Target, the ubiquinol-cytochrome C chaperone from Pseudomonadota (possibly a single domain of it): MLQWFRRRTQAARRAEELYGSVVTAARHPAFYRDMGAPDTPEGRFEMIALHLFLLLEGIRLQATAETELAQHTIEAFVTDMDDCMREMGVGDMAVAKKVKRAAAAFYERAAVYRTGLAARGTDLEDGLLKYVFAGAAGRKGAPAHDGAARLARYMRAAADLSSKEPFDKLVARGDLGRLLNSSGAEVSS

Starting binder: MAEKKLSKEEAKELFRAKVEELKEALKKGGGRSSFSSFFFFFVKIAMEFLDDPEMKEFLLSELDSL

Co-folded model of the target and the binder:
Amino acid sequence: MLQWFRRRTQAARRAEELYGSVVTAARHPAFYRDMGAPDTPEGRFEMIALHLFLLLEGIRLQATAETELAQHTIEAFVTDMDDCMREMGVGDMAVAKKVKRAAAAFYERAAVYRTGLAARGTDLEDGLLKYVFAGAAGRKGAPAHDGAARLARYMRAAADLSSKEPFDKLVARGDLGRLLNSSGAEVSS
Amino acid sequence: MAEKKLSKEEAKELFRAKVEELKEALKKGGGRSSFSSFFFFFVKIAMEFLDDPEMKEFLLSELDSL
Repeated sequence: MLQWFRRRTQAARRAEELYGSVVTAARHPAFYRDMGAPDTPEGRFEMIALHLFLLLEGIRLQATAETELAQHTIEAFVTDMDDCMREMGVGDMAVAKKVKRAAAAFYERAAVYRTGLAARGTDLEDGLLKYVFAGAAGRKGAPAHDGAARLARYMRAAADLSSKEPFDKLVARGDLGRLLNSSGAEVSS
Repeated sequence: MAEKKLSKEEAKELFRAKVEELKEALKKGGGRSSFSSFFFFFVKIAMEFLDDPEMKEFLLSELDSL
């Protein structure tokens, strides 16, 4: 009994740390300054959703993934989303509608990201342009396309690494930061 | 604890039950914890069946019923 409580408490603390790693990765300056992702609540949601997808997909592909860790990580995400919407002044009923729409938005993006990662064409880039760079596309068409291409290269490399190692380990070692440098975030063109 | 794989029909049944559970909680003035539990089941089922167009339509339709 006590051993079960201690393990569940450890899993919850581990999940909070893991979700913190997702947020830390999603806030990397290169996405906004170099790739041109909008630094708005919407753009920050897209980056968190993208990295949460990479985490969950990596866990799924490892086959021996810790289900309780994934569960607690998702719960941390939902709590953060609810708190974010309340900070924007959304009431309880409006929060319920916003959380429902965020769930649908996450699913729609996850489906496109999984398909795009499996494909060799531009489906991933097109999805990223649509979801991450939508606010920027009307004003910075060519830069948004370039940003989407850079983000797609990052995403493919990160997905490959996260299928082999725990996501929080990759973040702690700075591996994702190195991927940003090699994915063309600093490429002169 | 290892997660048991759900058949598509088992997943639909469980999700419908979770939708009804959430609807009842909302009638009682249920709060964020009810949404957190529901959202977890939504994401879990979605990620498992992400490549299934029938499940996509089902999940989004049930979500809209809220």

The site is mostly helical. The binder's second helix lays Phe39, Val43 and Met47 across a hydrophobic surface that includes target Phe53, Leu56, Ile74, Phe77, Val78 and Phe106. Binder Leu50, in the following loop, and the third helix gather around target Tyr107. At the edges, binder Arg32 pairs with target Asp82, and binder Asp51 with target Arg114. All structures and binding effects here are model predictions, not experimental findings.

The first candidate, with tryptophan in place of both Leu50 and Leu63, leaves the binder with much weaker predicted affinity. Leu50 normally nestles among target Tyr107, Ala110, Ala111 and Arg114, while Leu63 rests on target Lys100, Ala103 and Ala104. The indole rings may be too bulky, but the model finds no reliable placement to inspect.

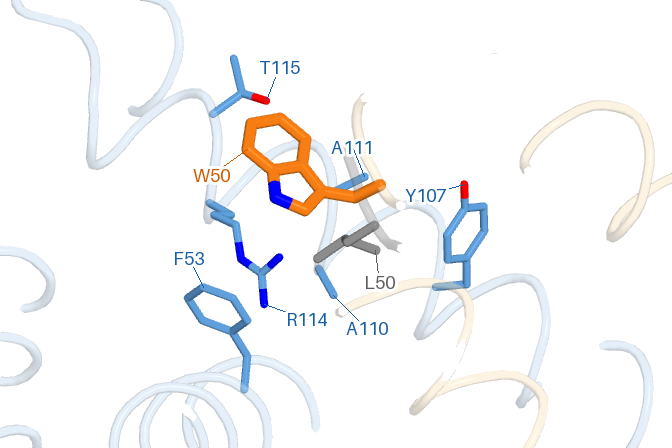
Tryptophan (orange) in place of Leu50 (gray), with target Tyr107, Ala110, Ala111 and Arg114 in blue. Each close-up shows one of several predicted models, with close polar atoms joined by dashes; the discussion ignores those that don't recur across predictions.

Relative to the running best, still the starting design, isoleucine in place of Val43 and phenylalanine in place of Leu60 strengthen the predicted association. Isoleucine keeps valine's contacts with target Ile74 and Phe106 and also reaches Phe77. Phe60 covers target Ala104 and Tyr107 as leucine did, now offering an aromatic face. Either could be responsible, and both are carried forward.

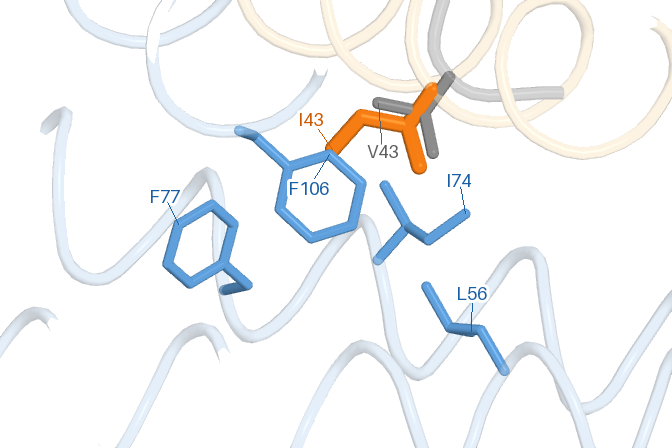
Isoleucine in place of Val43, near target Ile74, Phe77 and Phe106.

Modeling suggests that with phenylalanine in place of Ile43, aspartate in place of Glu48 and asparagine in place of Leu59, the binder loses much of its affinity. Phe43 adds target Ala103 to its neighbors, Asp48 grazes target Arg60, and Asn59 hydrogen-bonds to target Tyr107. However, binder Phe35 and Phe38 lose target Val99, so the larger ring may disturb how the helix sits.

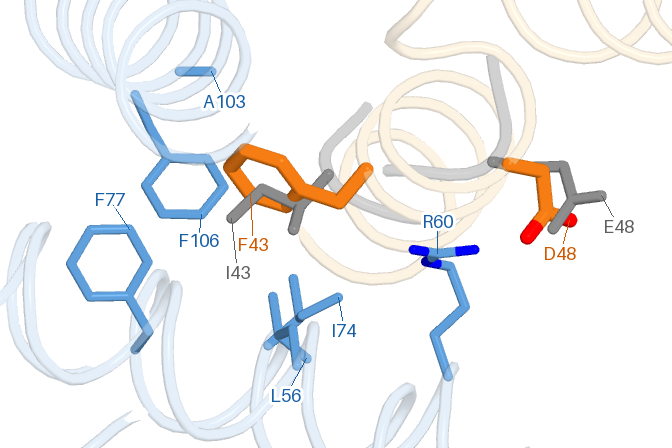
Phenylalanine in place of Ile43 and aspartate in place of Glu48, with target Arg60, Phe77 and Ala103.

Introducing glutamate in place of Leu50, methionine in place of Leu59 and tyrosine in place of Leu66 is expected to lower binding sharply. The original leucines meet the target around Tyr107 and Lys100, and no dependable complex emerges without them. A carboxylate plausibly suits Leu50's largely nonpolar niche poorly.

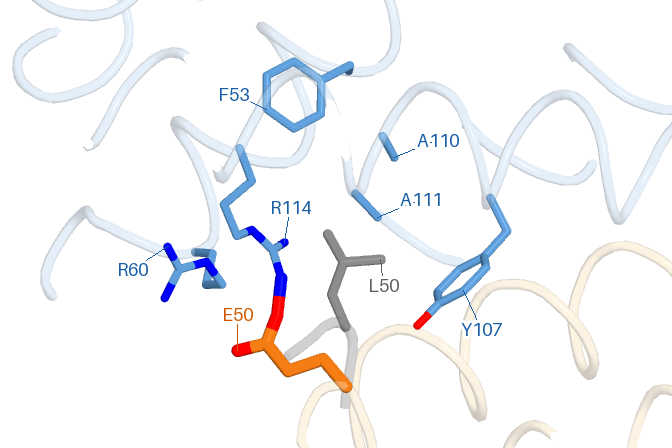
Glutamate in place of Leu50, near target Tyr107, Ala111 and Arg114.

When it comes to methionine in place of Ile43 and Leu63, with tyrosine in place of Lys44, predicted binding gets worse. The binder shifts, and Met43 trades target Ile74 and Phe77 for Leu52 while keeping Phe106. Met63 loses target Ala103, and Tyr44, like the lysine, only brushes the surface. Flexible methionines may locate the helices less firmly than branched side chains.

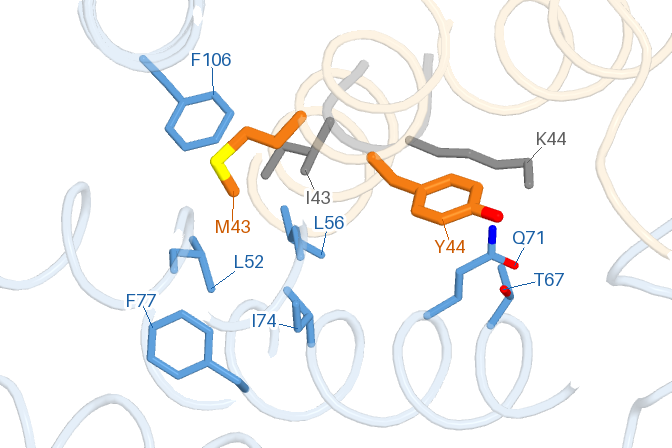
Methionine in place of Ile43 and tyrosine in place of Lys44, with target Leu52, Ile74 and Phe106.

Proline in place of Leu50 and asparagine in place of Asp51 probably bring a large loss in affinity, by the model's reading. Proline keeps a backbone hydrogen bond to target Tyr107 but no longer packs against that residue or Ala110. Asn51 gains a hydrogen bond to target Thr115, apparently too little compensation.

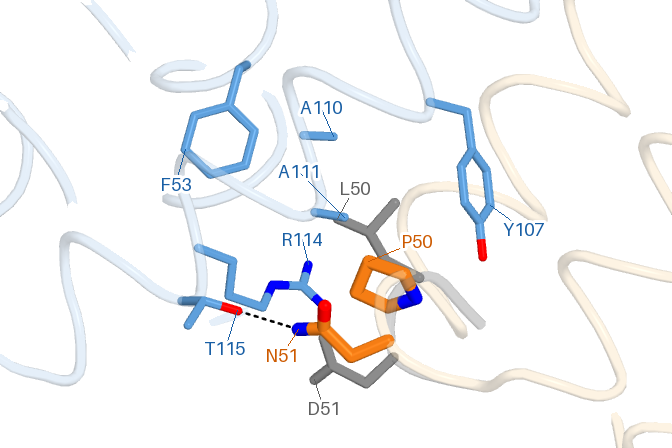
Proline in place of Leu50 and asparagine in place of Asp51, with target Tyr107, Ala110 and Thr115.

Aspartate in place of Glu3 and leucine in place of Phe60 leave a weaker binder in the model. Position 3 hardly meets the target in either form. Leu60 still touches target Ala104 and Tyr107, while binder Phe38 loses target Val99. This hints that the ring at 60 contributed to the earlier gain, though the swap is not isolated.

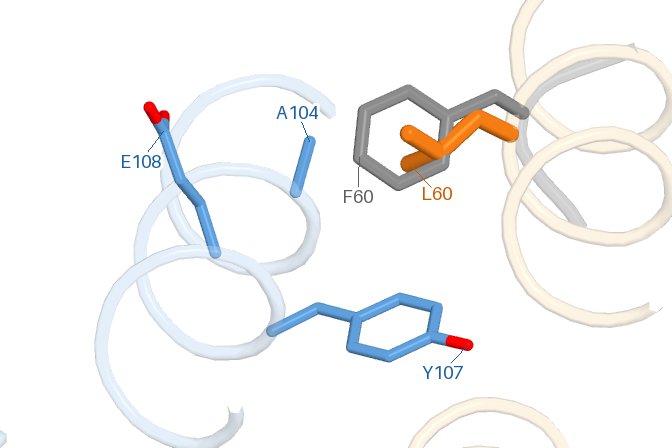
Leucine in place of Phe60, beside target Ala104 and Tyr107.

Against the running best, alanine in place of Ser36, methionine in place of Phe39 and glycine in place of Ala46 weaken the computed association. Position 36 stays marginal. Met39 retains target Val78 and Ala103 but loses Val99 and Ala102. Gly46 gives up the methyl that rested on target Tyr107 and may also loosen the helix.

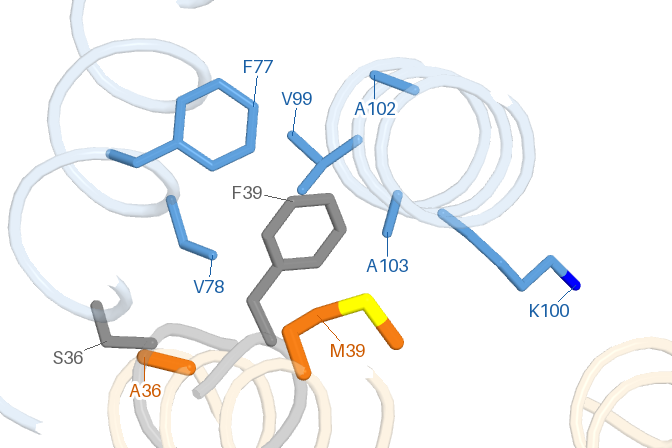
Methionine in place of Phe39 and alanine in place of Ser36, with target Val78, Val99 and Ala103.

The model suggests that with threonine in place of Phe35 and aspartate in place of Leu50, affinity falls steeply. Thr35 still meets target Val99. Asp50 forms a salt bridge with target Arg114 but abandons Tyr107, Ala110 and Ala111, and the binder shifts. An exposed ion pair seems a poor exchange for hydrophobic packing.

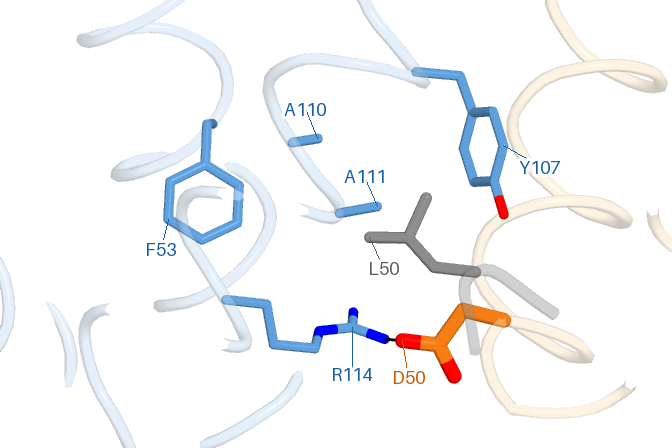
Aspartate in place of Leu50, near target Tyr107 and Arg114.

Introducing valine in place of Ala2, tryptophan in place of Phe39 and tyrosine in place of Lys56 is predicted to lower binding greatly. Position 2 stays clear of the target, and Tyr56 lies against target Tyr107 as lysine did. Trp39 exchanges target Ala102 for Lys100, and binder Leu63 loses target Ala103. Crowding is possible, but these modest changes hardly explain the size of the drop.

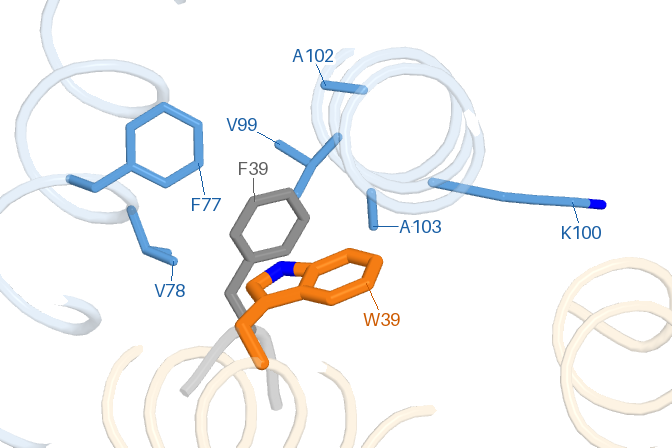
Tryptophan in place of Phe39, with target Val78, Lys100 and Ala102.

As for tyrosine in place of Leu26, phenylalanine in place of Leu50 and methionine in place of Leu66, modeled binding gets far worse. Tyr26 loses leucine's contact with target Ala96, while Met66 keeps target Lys100. Phe50 holds target Ala111 and Arg114 but loses Tyr107 and Ala110, suggesting that this niche selects for shape as well as hydrophobicity.

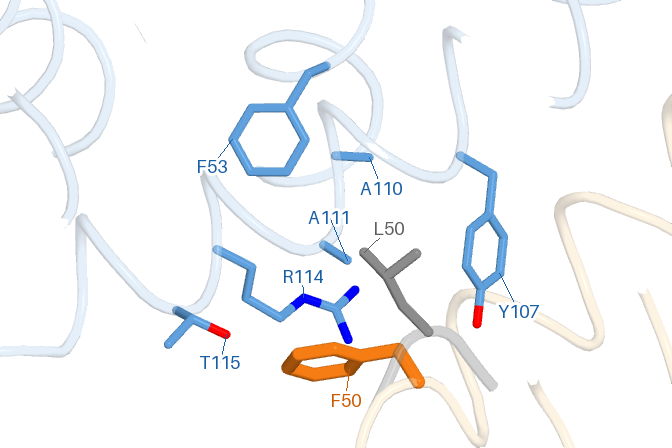
Phenylalanine in place of Leu50, with target Tyr107, Ala110 and Ala111.

The computed verdict on leucine in place of Phe39 and proline in place of Phe60 is probably no real difference. Leu39 preserves packing on target Val78, Val99 and Ala103, and Pro60 keeps target Tyr107 but loses Ala104. Neither aromatic ring appears indispensable, although the contacts do not explain why a helix tolerates proline here. The running best stays.

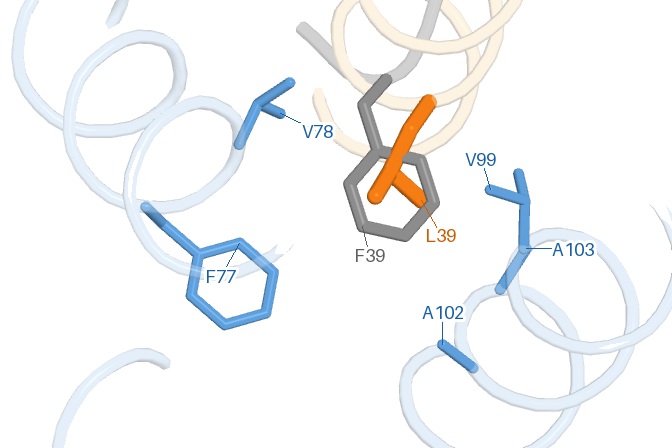
Leucine in place of Phe39, with target Val78, Val99 and Ala103.

Lysine in place of Leu26, leucine in place of Met47 and proline in place of Leu50 leave the binder far weaker by prediction. No trustworthy pose results. Met47 normally reaches target Phe53, Leu56, Glu57 and Phe106, which a shorter leucine may struggle to do, but the concurrent loss of Leu26 and Leu50 obscures its role.

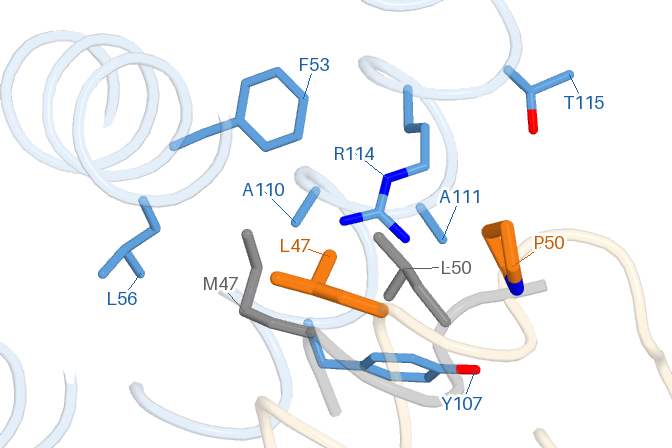
Leucine in place of Met47 and proline in place of Leu50, with target Phe53, Phe106 and Tyr107.

Compared with the running best, tyrosine in place of Phe40 and phenylalanine in place of Leu63 greatly weaken the predicted association. Tyr40 keeps target Gln71 and Ile74. Phe63 makes a backbone hydrogen bond to target Lys100 but loses Ala103, and binder Phe35 and Phe38 leave target Val99. Extra bulk at either position may disturb the neighboring packing.

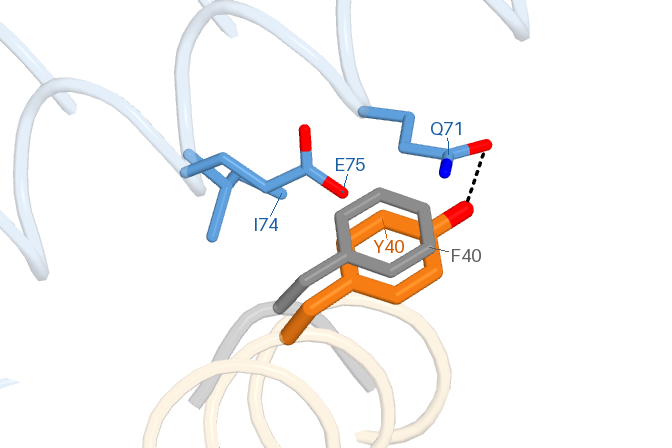
Tyrosine in place of Phe40, near target Gln71, Ile74 and Glu75.

Modeling indicates that with valine in place of Ile43, glutamine in place of Glu48 and isoleucine in place of Leu66, the binder gains affinity. Val43 gives up target Phe77, Gln48 makes no lasting contact, and Ile66 only skims target Lys100. Elsewhere, binder Leu26 gains target Met93, and binder Ser36 gains target Glu75 and Val78. The binder may settle more snugly, though no single swap can be credited. All three pass into the new running best.

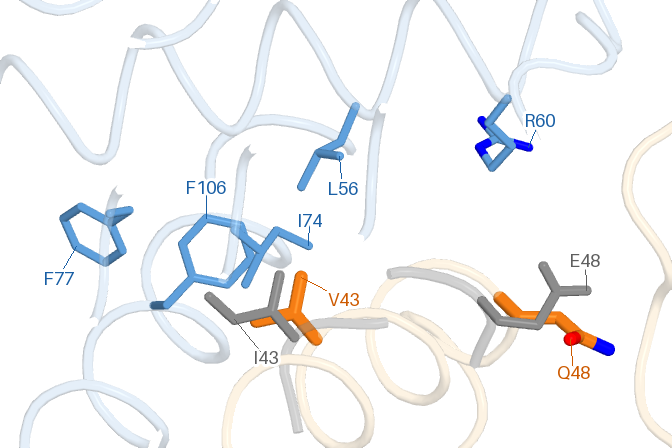
Valine in place of Ile43 and glutamine in place of Glu48, with target Arg60, Ile74 and Phe106.

Introducing asparagine in place of Lys28 and alanine in place of Ser34 is expected to leave binding intact. Neither position steadily touches the target before or after, and the small rearrangements elsewhere apparently balance out. The swaps are not kept.

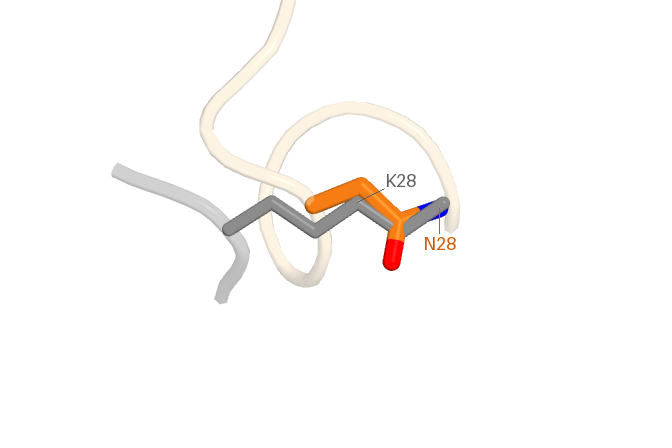
Asparagine in place of Lys28, with no target residue close enough to draw.

When it comes to asparagine in place of Lys28 with serine in place of Gly31, predicted binding stays about where it was. Old and new residues alike make no sustained target contact, which probably explains the indifference. The running best is unchanged.

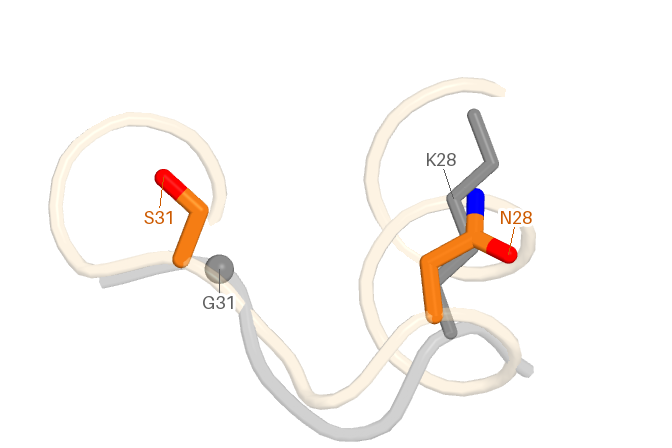
Serine in place of Gly31 and asparagine in place of Lys28, with no target residue in range.

The best design overall carries Gln48, Phe60 and Ile66, with Val43 restored. It is predicted to bind far better than the starting design, through a confidently modeled interface.

Final binder: MAEKKLSKEEAKELFRAKVEELKEALKKGGGRSSFSSFFFFFVKIAMQFLDDPEMKEFLFSELDSI

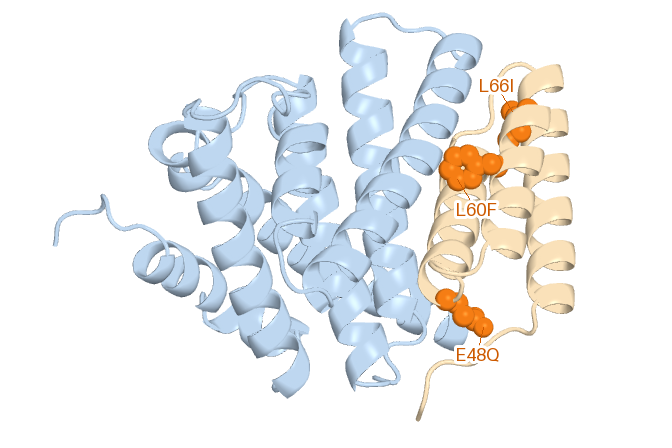
The final complex, with the target pale blue, the binder pale orange and side chains that differ from the start as orange spheres.

For this target, the predictions favor a closely fitted hydrophobic face. On the binder's second helix, that means phenylalanine or perhaps leucine at 39 against target Val78 and Ala103, valine or isoleucine at 43 against target Ile74 and Phe106, and methionine at 47 reaching target Phe53 and Leu56. Binder Phe35, Phe38 and Phe40 extend this face, and Arg32 pairs with target Asp82 and Asp83 at its rim.

Around target Tyr107, the predictions favor binder Ala46, Leu50, Leu59 and Phe60, with Leu63 beside target Lys100 and Ala104. Leu50 has the strongest case, since every candidate replacing it falls sharply, although always alongside other swaps. The models discourage aromatic, acidic or proline residues at 50, larger rings at 39, aromatics at 43 and 63, and trading nonpolar packing for a single salt bridge or hydrogen bond.